Antibody replacements against a methylcrotonyl-CoA carboxylase subunit

A loop glutamate, met by arginines from both the heavy and light chains of the starting antibody Fv, marked this site on the biotin-containing subunit of methylcrotonyl-CoA carboxylase from the Bacteroidota/Chlorobiota group. All structures and outcomes here were computed, and none was checked by experiment.

Target: MKLSYKGKILDVESENGLLKVDGTTTPVEIEKCSENILKIKLDGFERTVYIANDNKYAYVFIDGEQYTFQQIDESIEIDETRAETVKNEEQIKPPMPGSVVKLLVQQGQSVEEGAPIIVVEAMKMEITLYSSISGVVTEINVEPGQQVDSDKTLVVIKRNENA

Starting antibody: VH: EVQLQQSGAELVKPGASVKLSCTASGFIFTSRSAHWVKQRPEQGLEWIGRINLRDGRTKYDPKFQGKATITADTSSNSAYLQLSSLTSEDTAVYYCSRRDDHYSMHYWGQGTLVTVSA VL: DIQMTQSPSSLSASLGGKVTITCKASQDVFTNVAWYQHKPGKGPRLLIHYAEMLPPGIPSRFSGSGSGRDYSFSISNLEPEDIATYYCLQFNGLRTFGGGTKLEIK

The predicted pose of the binder on its target:
């Protein structure tokens, strides 16, 4: 699988307790404690890793630091001949239940694909949620401090190719 | 490491056209926009327009409508700026820029000098 | 069309000092403001995005703030490498640069 981190593409494979990143192989033990919590053992050190995913990003918290990786869908080039079904809007939802920390946008604001929209806190992680489309913020359905679950639409962005 | 390489300096006559290029290396295919920016001598930066590299859609500052044409070739990871009906007002350094995952206009080329002289 | 009025057009300051540059938009730009450093012979460098956010690798002595139409950018603990021209950019829709601020350090 391929991940993007700060503009760098990483070729990542995992098989039989071995992690391979761009051809470099590292032994790792992974125990899934829950849907969002892993314990890993690397070089004799055990760490707790908090994870969350959406369709485009993987969010990782380890050793007091947060990392965001973009998942690269190599099938995009295979799909370039079909009519791309593009939704007219995106509904920003938390990847796991938590609370709203802050809003980074206002109603009426133009945002680009990749723009930071809202920060939520879950399992002591602060997770920044980003727009997957370019558009205009048409709805903000939450306030800072509000408890939300994973099905709550926090922000709605209407597609606008000029944004 | 992402790098943007722009084509070399151009010396052209009034009324001619010129086509500038900008090629990315080390660049991931998820970057969707390329921008062009003009800087005249003793003046600041002016945004010309952008192209969406996935679908080819363009947007221009109204001042450059009819002057500038932005195109792209995704197979070579390149964007182009064509300037038509050149005048002395078109003498400038032209920069290309491309977005990062979360930051618009993050990577920049070295600039291309276009000199329009009789 | 959104205009960006940047002030001052030039300034001079001492090493280790602090400077502040402002930009006023002709209408609300919803924190869609970036700040760039530009040195002769090089492409511009992004310093601040969304009015206050520092991209990775940008020193914390650079800072930005603002909302609505009014935005400011500051450099603290000035270093010789900070000699440059600085530009604001609004990107709420189209893009418009401010007029630029030339910084000299004595």
């Amino acid at each position: 699988m391929k991940l993007s981190y700060k503009g760098k593409i990483l070729d990542v494979e995992s098989e039989n307790g071995l992690l391979k990143v761009d051809g470099t192989t590292t032994p790792v033990e992974i125990e899934k404690c829950s849907e969002n919590i892993l314990k890993i053992k690397l070089d004799g050190f055990e760490r707790t890793v908090y994870i969350a995913n959406d369709n485009k990003y993987a969010y990782v918290f380890i050793d007091g630091e947060q990392y965001t990786f973009q998942q690269i869908d190599e099938s995009i080039e295979i799909d370039e001949t079909r009519a791309e079904t593009v939704k007219n809007e995106e509904q920003i939802k938390p990847p796991m239940p938590g609370s709203v920390v802050k809003l980074l946008v206002q109603q009426g604001q133009s945002v680009e694909e990749g723009a930071p929209i809202i920060v939520v806190e879950a399992m002591k992680m602060e997770i920044t949620l980003y727009s997957s489309i370019s558009g205009v913020v048409t709805e903000i359905n939450v306030e800072p401090g509000q408890q939300v679950d994973s099905d709550k639409t926090l922000v709605v962005i209407k597609r606008n190719e000029n944004a | 490491e992402v790098q943007l390489q722009q084509s070399g300096a151009e010396l052209v006559k009034p009324g001619a056209s010129v086509k500038l290029s900008c090629t990315a290396s080390g660049f991931i295919f998820t970057s969707r926009s390329a921008h062009w920016v003009k800087q005249r001598p003793e003046q600041g930066l002016e945004w010309i327009g952008r192209i969406n590299l996935r679908d080819g859609r363009t947007k221009y500052d109204p001042k450059f409508q009819g002057k500038a044409t932005i195109t792209a070739d995704t197979s070579s990871n390149s964007a182009y700026l064509q300037l038509s009906s050149l005048t002395s007002e078109d003498t400038a350094v032209y920069y290309c820029s491309r977005r990062d995952d979360h930051y618009s206009m993050h990577y920049w080329g070295q600039g291309t000098l276009v000199t329009v002289s009789a | 069309d959104i205009q960006m009025t940047q002030s001052p057009s030039s300034l001079s300051a001492s090493l280790g000092g602090k400077v502040t540059i402002t930009c006023k938009a002709s209408q609300d730009v919803f924190t869609n403001v970036a700040w760039y450093q530009h040195k002769p012979g090089k492409g511009p460098r992004l310093l601040i995005h969304y009015a206050e956010m520092l991209p990775p690798g940008i020193p914390s002595r650079f800072s930005g703030s603002g909302s609505g139409r009014d935005y400011s950018f500051s450099i603290s603990n000035l270093e010789p490498e900070d000699i440059a021209t600085y530009y604001c950019l609004q990107f709420n829709g189209l893009r418009t640069f401010g007029g630029g601020t030339k910084l000299e350090i004595k």

Numbering ran sequentially along each chain. Each round was built on and compared with the current lead, initially the starting antibody.

Round 1 tried heavy His102Thr in CDR-H3. The histidine lay against target Tyr57 and Tyr130 and hydrogen-bonded to the Gly114 backbone. Predicted affinity fell. The variant could not be placed reliably, but threonine probably lacked the reach and flat ring to serve these partners.

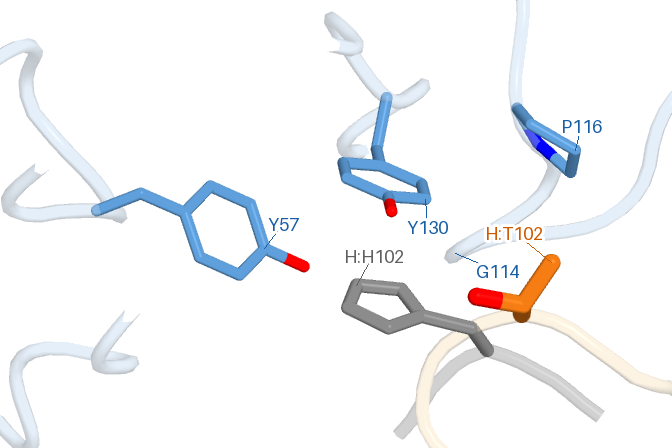
Heavy His102Thr near target Tyr57, Gly114 and Tyr130, with the old side chain gray, the new one orange and target residues blue. The close-ups each come from a single predicted structure, whose polar contacts are dashed; the text counts only contacts that most of the models share.

Round 2 paired heavy Arg50Tyr with heavy Ser104Asn. The arginine only grazed target Glu161, Asn162 and Ala163, while the serine hydrogen-bonded to Glu112. The calculation strongly disfavored the pair and gave no dependable pose. A longer amide may have spoiled the serine's bond, though either replacement could have been responsible.

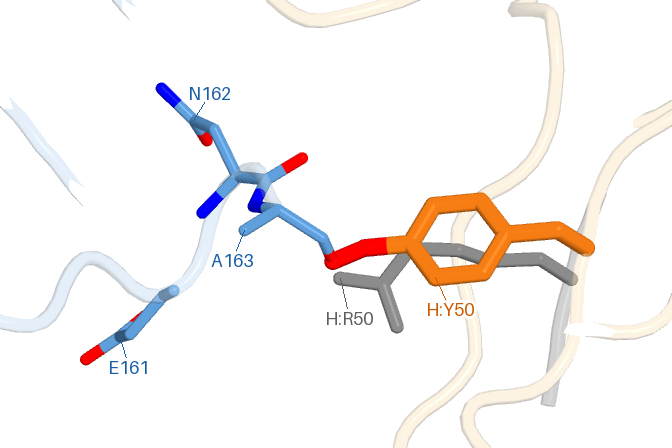
Heavy Arg50Tyr beside target Glu161, Asn162 and Ala163.

Light Phe30Gln followed in round 3. This CDR-L1 ring rested on target Gln106, Gly108 and Gln109, and its backbone bonded to Gln109. The modelled interaction got weaker, with the binding position left uncertain. A flexible polar side chain plausibly covered this patch less well.

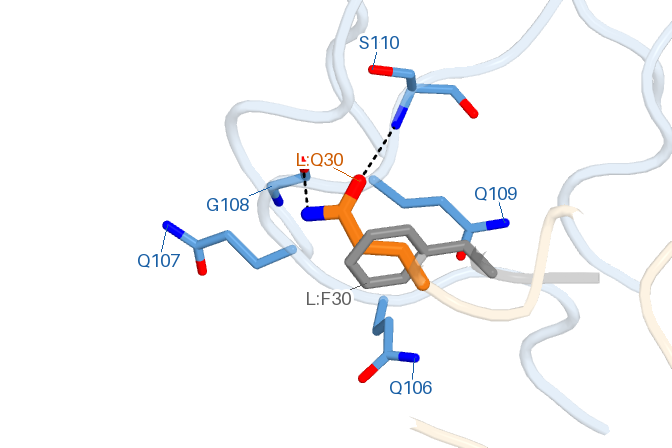
Light Phe30Gln with the target stretch from Gln106 to Ser110.

Round 4 made light Asn32Trp, where the asparagine hydrogen-bonded to target Gln109 and the Ser110 backbone. Predicted affinity fell sharply. No trustworthy pose emerged; the indole was probably too bulky and could not reproduce the amide's bonds.

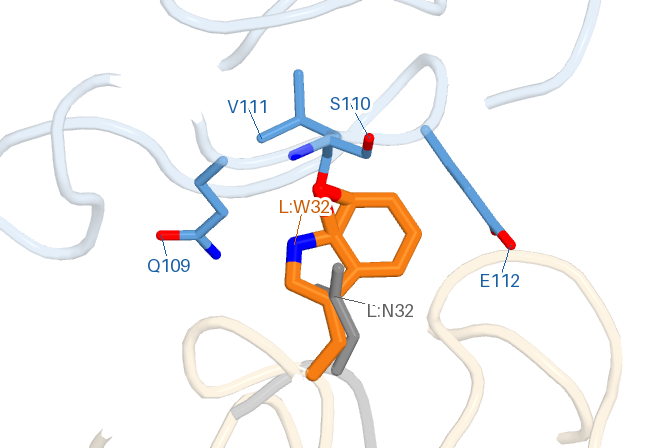
Light Asn32Trp near target Gln109, Ser110 and Glu112.

In round 5, light Arg95Tyr replaced a CDR-L3 arginine that formed a salt bridge with target Glu112. The calculation favored it, and it became the current lead. Tyrosine both hydrogen-bonded to Glu112 and pressed against it. The pose shifted, heavy Asn52 gained a bond to target Glu113, and light Phe30 lost its backbone bond. With heavy Arg99 already supplying a countercharge, Glu112 may have been better served by a rigid, neutral donor.

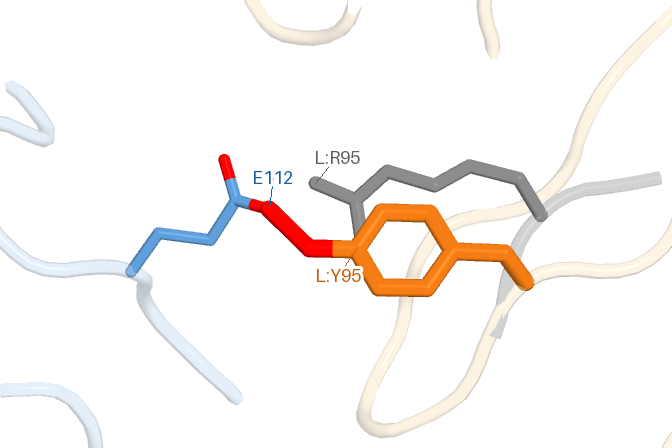
Light Arg95Tyr beside target Glu112.

Round 6 tested heavy Asn52Arg, at the CDR-H2 asparagine now bonded to target Glu113. The modelled interaction weakened. Arginine made a salt bridge with target Glu161 and bonded to its backbone, but the pose moved and heavy Asp55 ended up near that same acid. This repulsion and the lost Glu113 bond may have outweighed the gain.

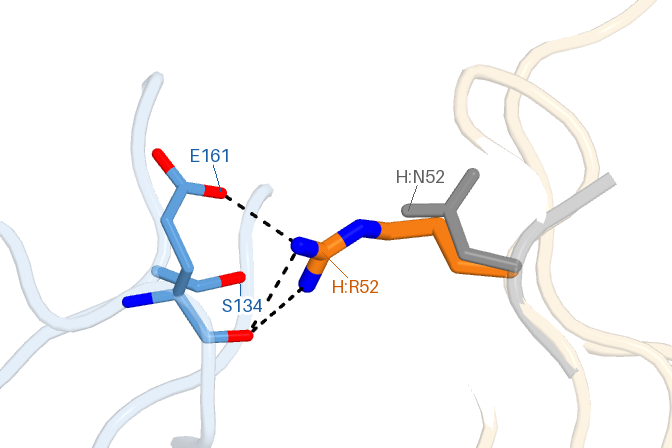
Heavy Asn52Arg near target Ser134 and Glu161, with the old binder laid onto the new pose.

Round 7 combined heavy Arg54Ser and Arg57Met. Arg54 had salt bridges to target Glu80 and Glu113; Arg57 touched Ala163 and sat near the like-charged Arg159. Predicted affinity was essentially unchanged, and the lead was kept. Serine merely brushed target Ile78 and methionine Arg159, while heavy Asp55 paired with Arg159 in a shifted pose. That pairing and the relieved repulsion perhaps offset the lost bridges.

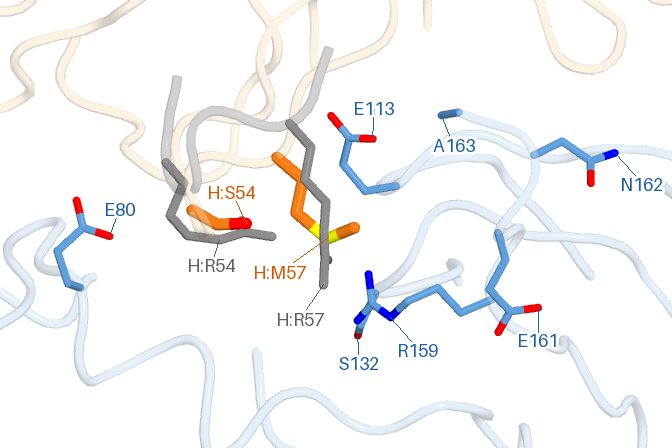
Heavy Arg57Met and Arg54Ser among target Glu80, Glu113, Arg159 and Ala163.

Heavy Asp101Phe, in round 8, changed a CDR-H3 residue in faint contact with target Tyr57, Gln70 and Gly114. It was disfavored by the calculation. The ring settled against Tyr57 and Gly114, and heavy Phe29 met target Ile72, but heavy Asn52 and Arg54 both lost hold of Glu113. The added packing apparently did not repay those polar losses.

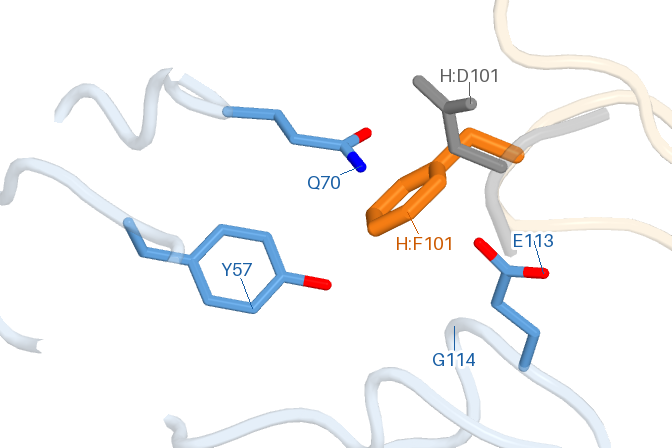
Heavy Asp101Phe near target Tyr57, Gln70, Glu113 and Gly114.

Round 9 examined heavy Arg32Ser, removing a CDR-H1 salt bridge to target Glu77. The modelled interaction stayed about level, so the lead stood. Serine found no lasting partner, but as the pose shifted heavy Ile28 met target Ile9 and heavy Asp55 paired with Arg159, possibly compensating.

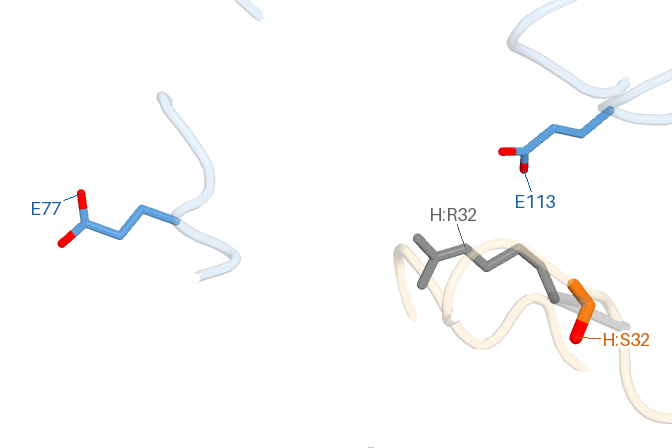
Heavy Arg32Ser with target Glu77 and Glu113.

Round 10 joined heavy Arg57Thr, beside target Arg159 and Ala163, with light Phe30Met, on the Gln106, Gly108 and Gln109 patch. Predicted affinity dropped. Threonine had no steady contact, while methionine covered the same patch and restored the backbone bond to Gln109. The pose moved, adding contacts elsewhere but breaking heavy Asn52's bond to Glu113. The contacts did not clearly explain the drop, although it echoed the earlier loss of the Phe30 ring.

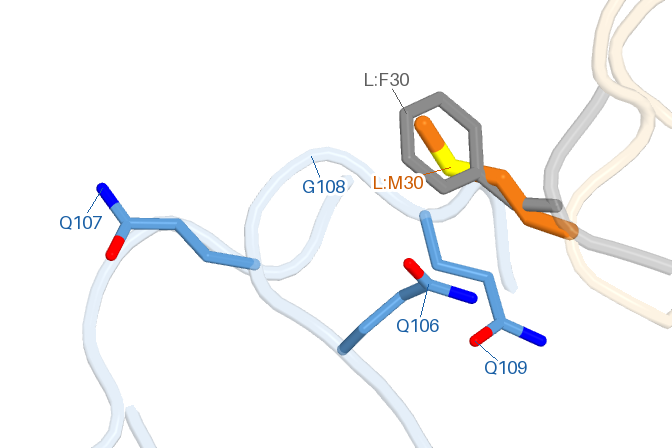
Light Phe30Met against target Gln106, Gly108 and Gln109.

Round 11 brought heavy Arg54Lys and light Tyr95Asp. The arginine bridged target Glu80 and Glu113, and the tyrosine held Glu112. The modelled interaction became much weaker, and no pose could be trusted. Placing an acid beside Glu112 was the likelier cause, since round 7 had tolerated losing Arg54, but neither replacement was tested alone.

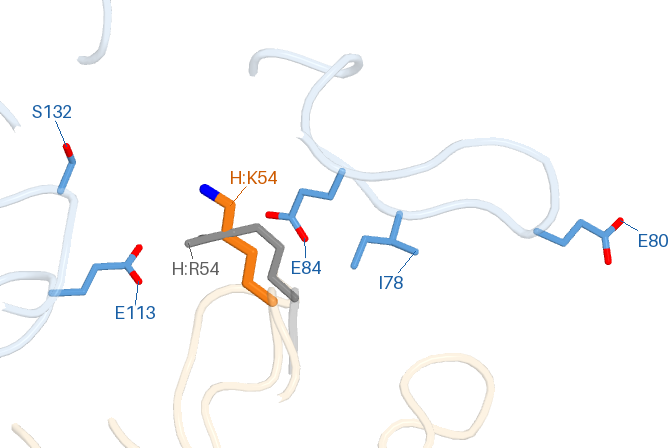
Heavy Arg54Lys near target Ile78, Glu80 and Glu113.

In round 12, heavy Lys59Arg accompanied light Tyr50Arg. The lysine skimmed target Asn160 and Asn162, and the CDR-L2 tyrosine lay on Pro116. The calculation heavily disfavored this variant and could not settle its position. Aromatic rings pack well on proline, so a charged substitute may have been costly, though the two effects were not separated.

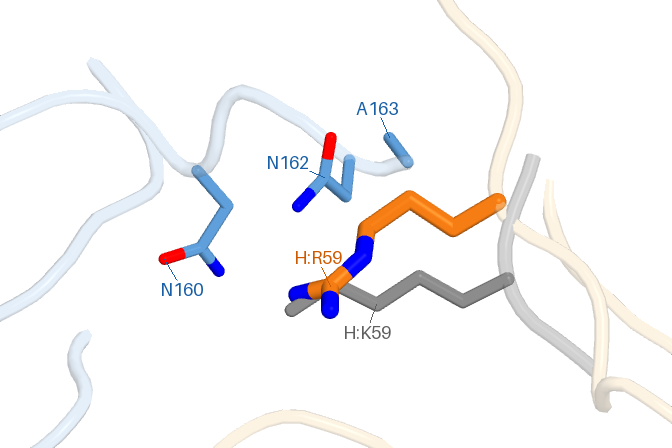
Heavy Lys59Arg beside target Asn160, Asn162 and Ala163.

Round 13 made heavy Arg57His and light Asn92Gln. The arginine still sat by target Arg159 and Ala163; the CDR-L3 asparagine bonded to the Ser110 backbone. Predicted affinity rose, and both entered the current lead. Histidine had no stable partner, whereas glutamine bonded to the Gly108 and Ser110 backbones and the Ser110 side chain, and lay against Gln109 and Ser110. In the shifted pose, light Phe30 regained its backbone bond and heavy Ile28 met target Ile9, while heavy Asn52 lost Glu113 and light Tyr95 kept its bond but not its packing. Glutamine's extra reach probably helped, and removing the repulsion with Arg159 may have contributed too.

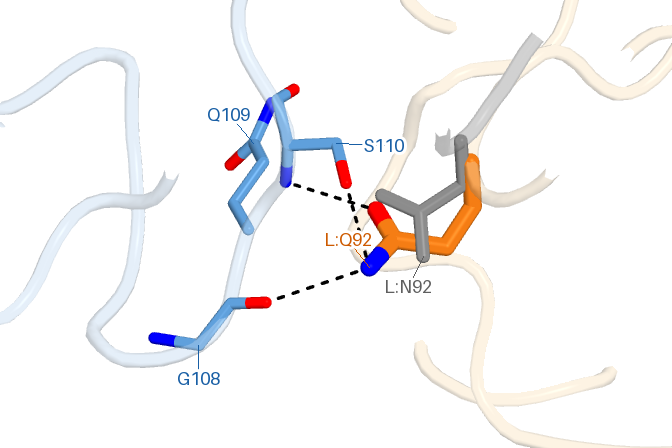
Light Asn92Gln along target Gly108, Gln109 and Ser110.

Round 14 tried heavy Arg99Lys, where the CDR-H3 arginine formed a salt bridge with target Glu112 and bonded to the Glu113 backbone. Predicted affinity held about steady, leaving the lead in place. Lysine kept the backbone bond and rested against Glu112, suggesting that the salt bridge itself was dispensable.

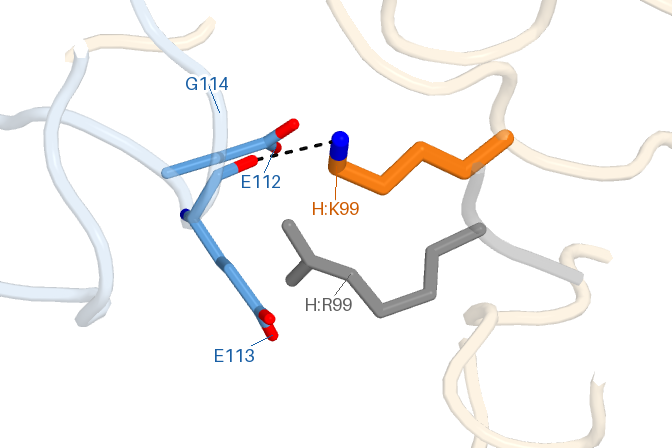
Heavy Arg99Lys with target Glu112, Glu113 and Gly114.

Round 15 combined heavy Asn52Arg and Arg99Lys. Asn52 now had no steady partner, and Arg99 still engaged target Glu112 and Glu113. The modelled interaction got stronger, making this the current lead. Arg52 lay along target Glu161, formed a salt bridge with it, and bonded to its backbone and to Asn162; Lys99 behaved as in round 14. Heavy Arg54 also paired with Glu161, while heavy Arg50 lost a bond to the Ala163 backbone. Because lysine alone had been neutral, Arg52 or the combination likely drove the gain. Unlike in round 6, there was no Asn52 bond to sacrifice.

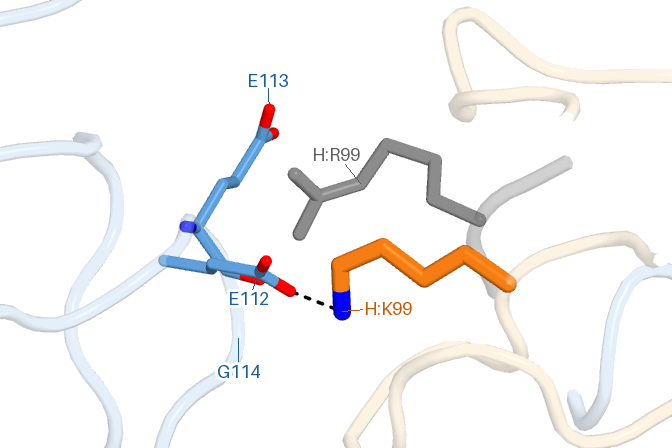
Heavy Arg99Lys beside target Glu112, Glu113 and Gly114.

Round 16 paired light Asn32Gln with light Tyr50Trp. The asparagine bonded to target Gln109 and the Ser110 backbone, and the tyrosine rested on Pro116. Predicted affinity fell steeply, with no reliable pose. Both replacements added bulk and may have crowded a close fit, though their shares were unknown.

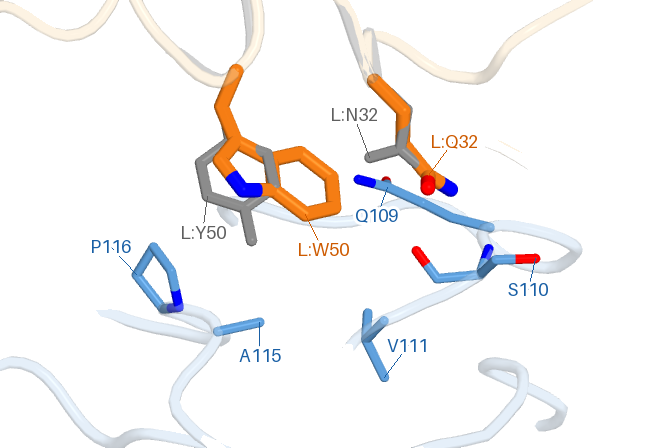
Light Tyr50Trp and Asn32Gln near target Gln109, Ser110 and Pro116, with the variant laid onto the earlier design's pose.

The round 15 design was the best overall, carrying heavy Asn52Arg, Arg57His and Arg99Lys and light Asn92Gln and Arg95Tyr. Its predicted affinity was far above that of the start, and its modelled interface was moderately confident.

Final antibody: VH: EVQLQQSGAELVKPGASVKLSCTASGFIFTSRSAHWVKQRPEQGLEWIGRIRLRDGHTKYDPKFQGKATITADTSSNSAYLQLSSLTSEDTAVYYCSRKDDHYSMHYWGQGTLVTVSA VL: DIQMTQSPSSLSASLGGKVTITCKASQDVFTNVAWYQHKPGKGPRLLIHYAEMLPPGIPSRFSGSGSGRDYSFSISNLEPEDIATYYCLQFQGLYTFGGGTKLEIK

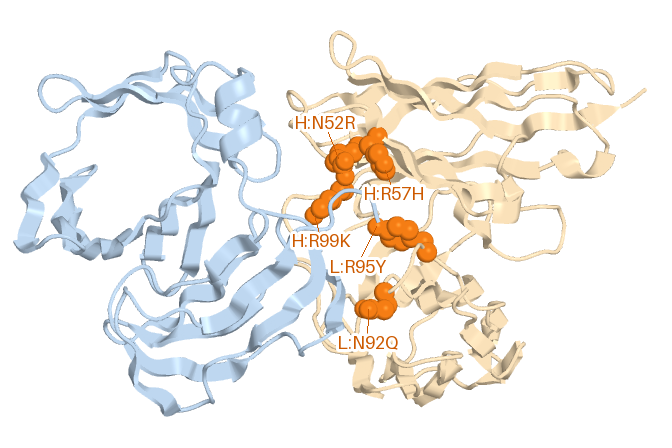
The final complex, with the target pale blue, the binder pale orange and side chains that differ from the start as orange spheres.

Taken together, the predictions favored hydrogen-bond donors around target Glu112, namely light Tyr95 and heavy Ser104, with arginine or lysine at heavy 99. Along target Gly108 to Ser110, they favored a short amide at light 32 and a longer one at light 92. Rings suited the flanking surfaces: light Phe30 on the Gln106 to Gln109 patch, light Tyr50 on Pro116, and heavy His102 by Gly114 and Tyr130. Arginine at heavy 52 suited target Glu161, but only alongside the later replacements.

The predictions argued against extra bulk at light 32, a large hydrophobe at heavy 101, and giving up the rings at light 30 or heavy 102. Less certainly, because they came in pairs, they warned against an acid facing Glu112 and against arginine or tryptophan at light 50. Salt bridges alone were a poor guide, as several were given up with no net predicted cost.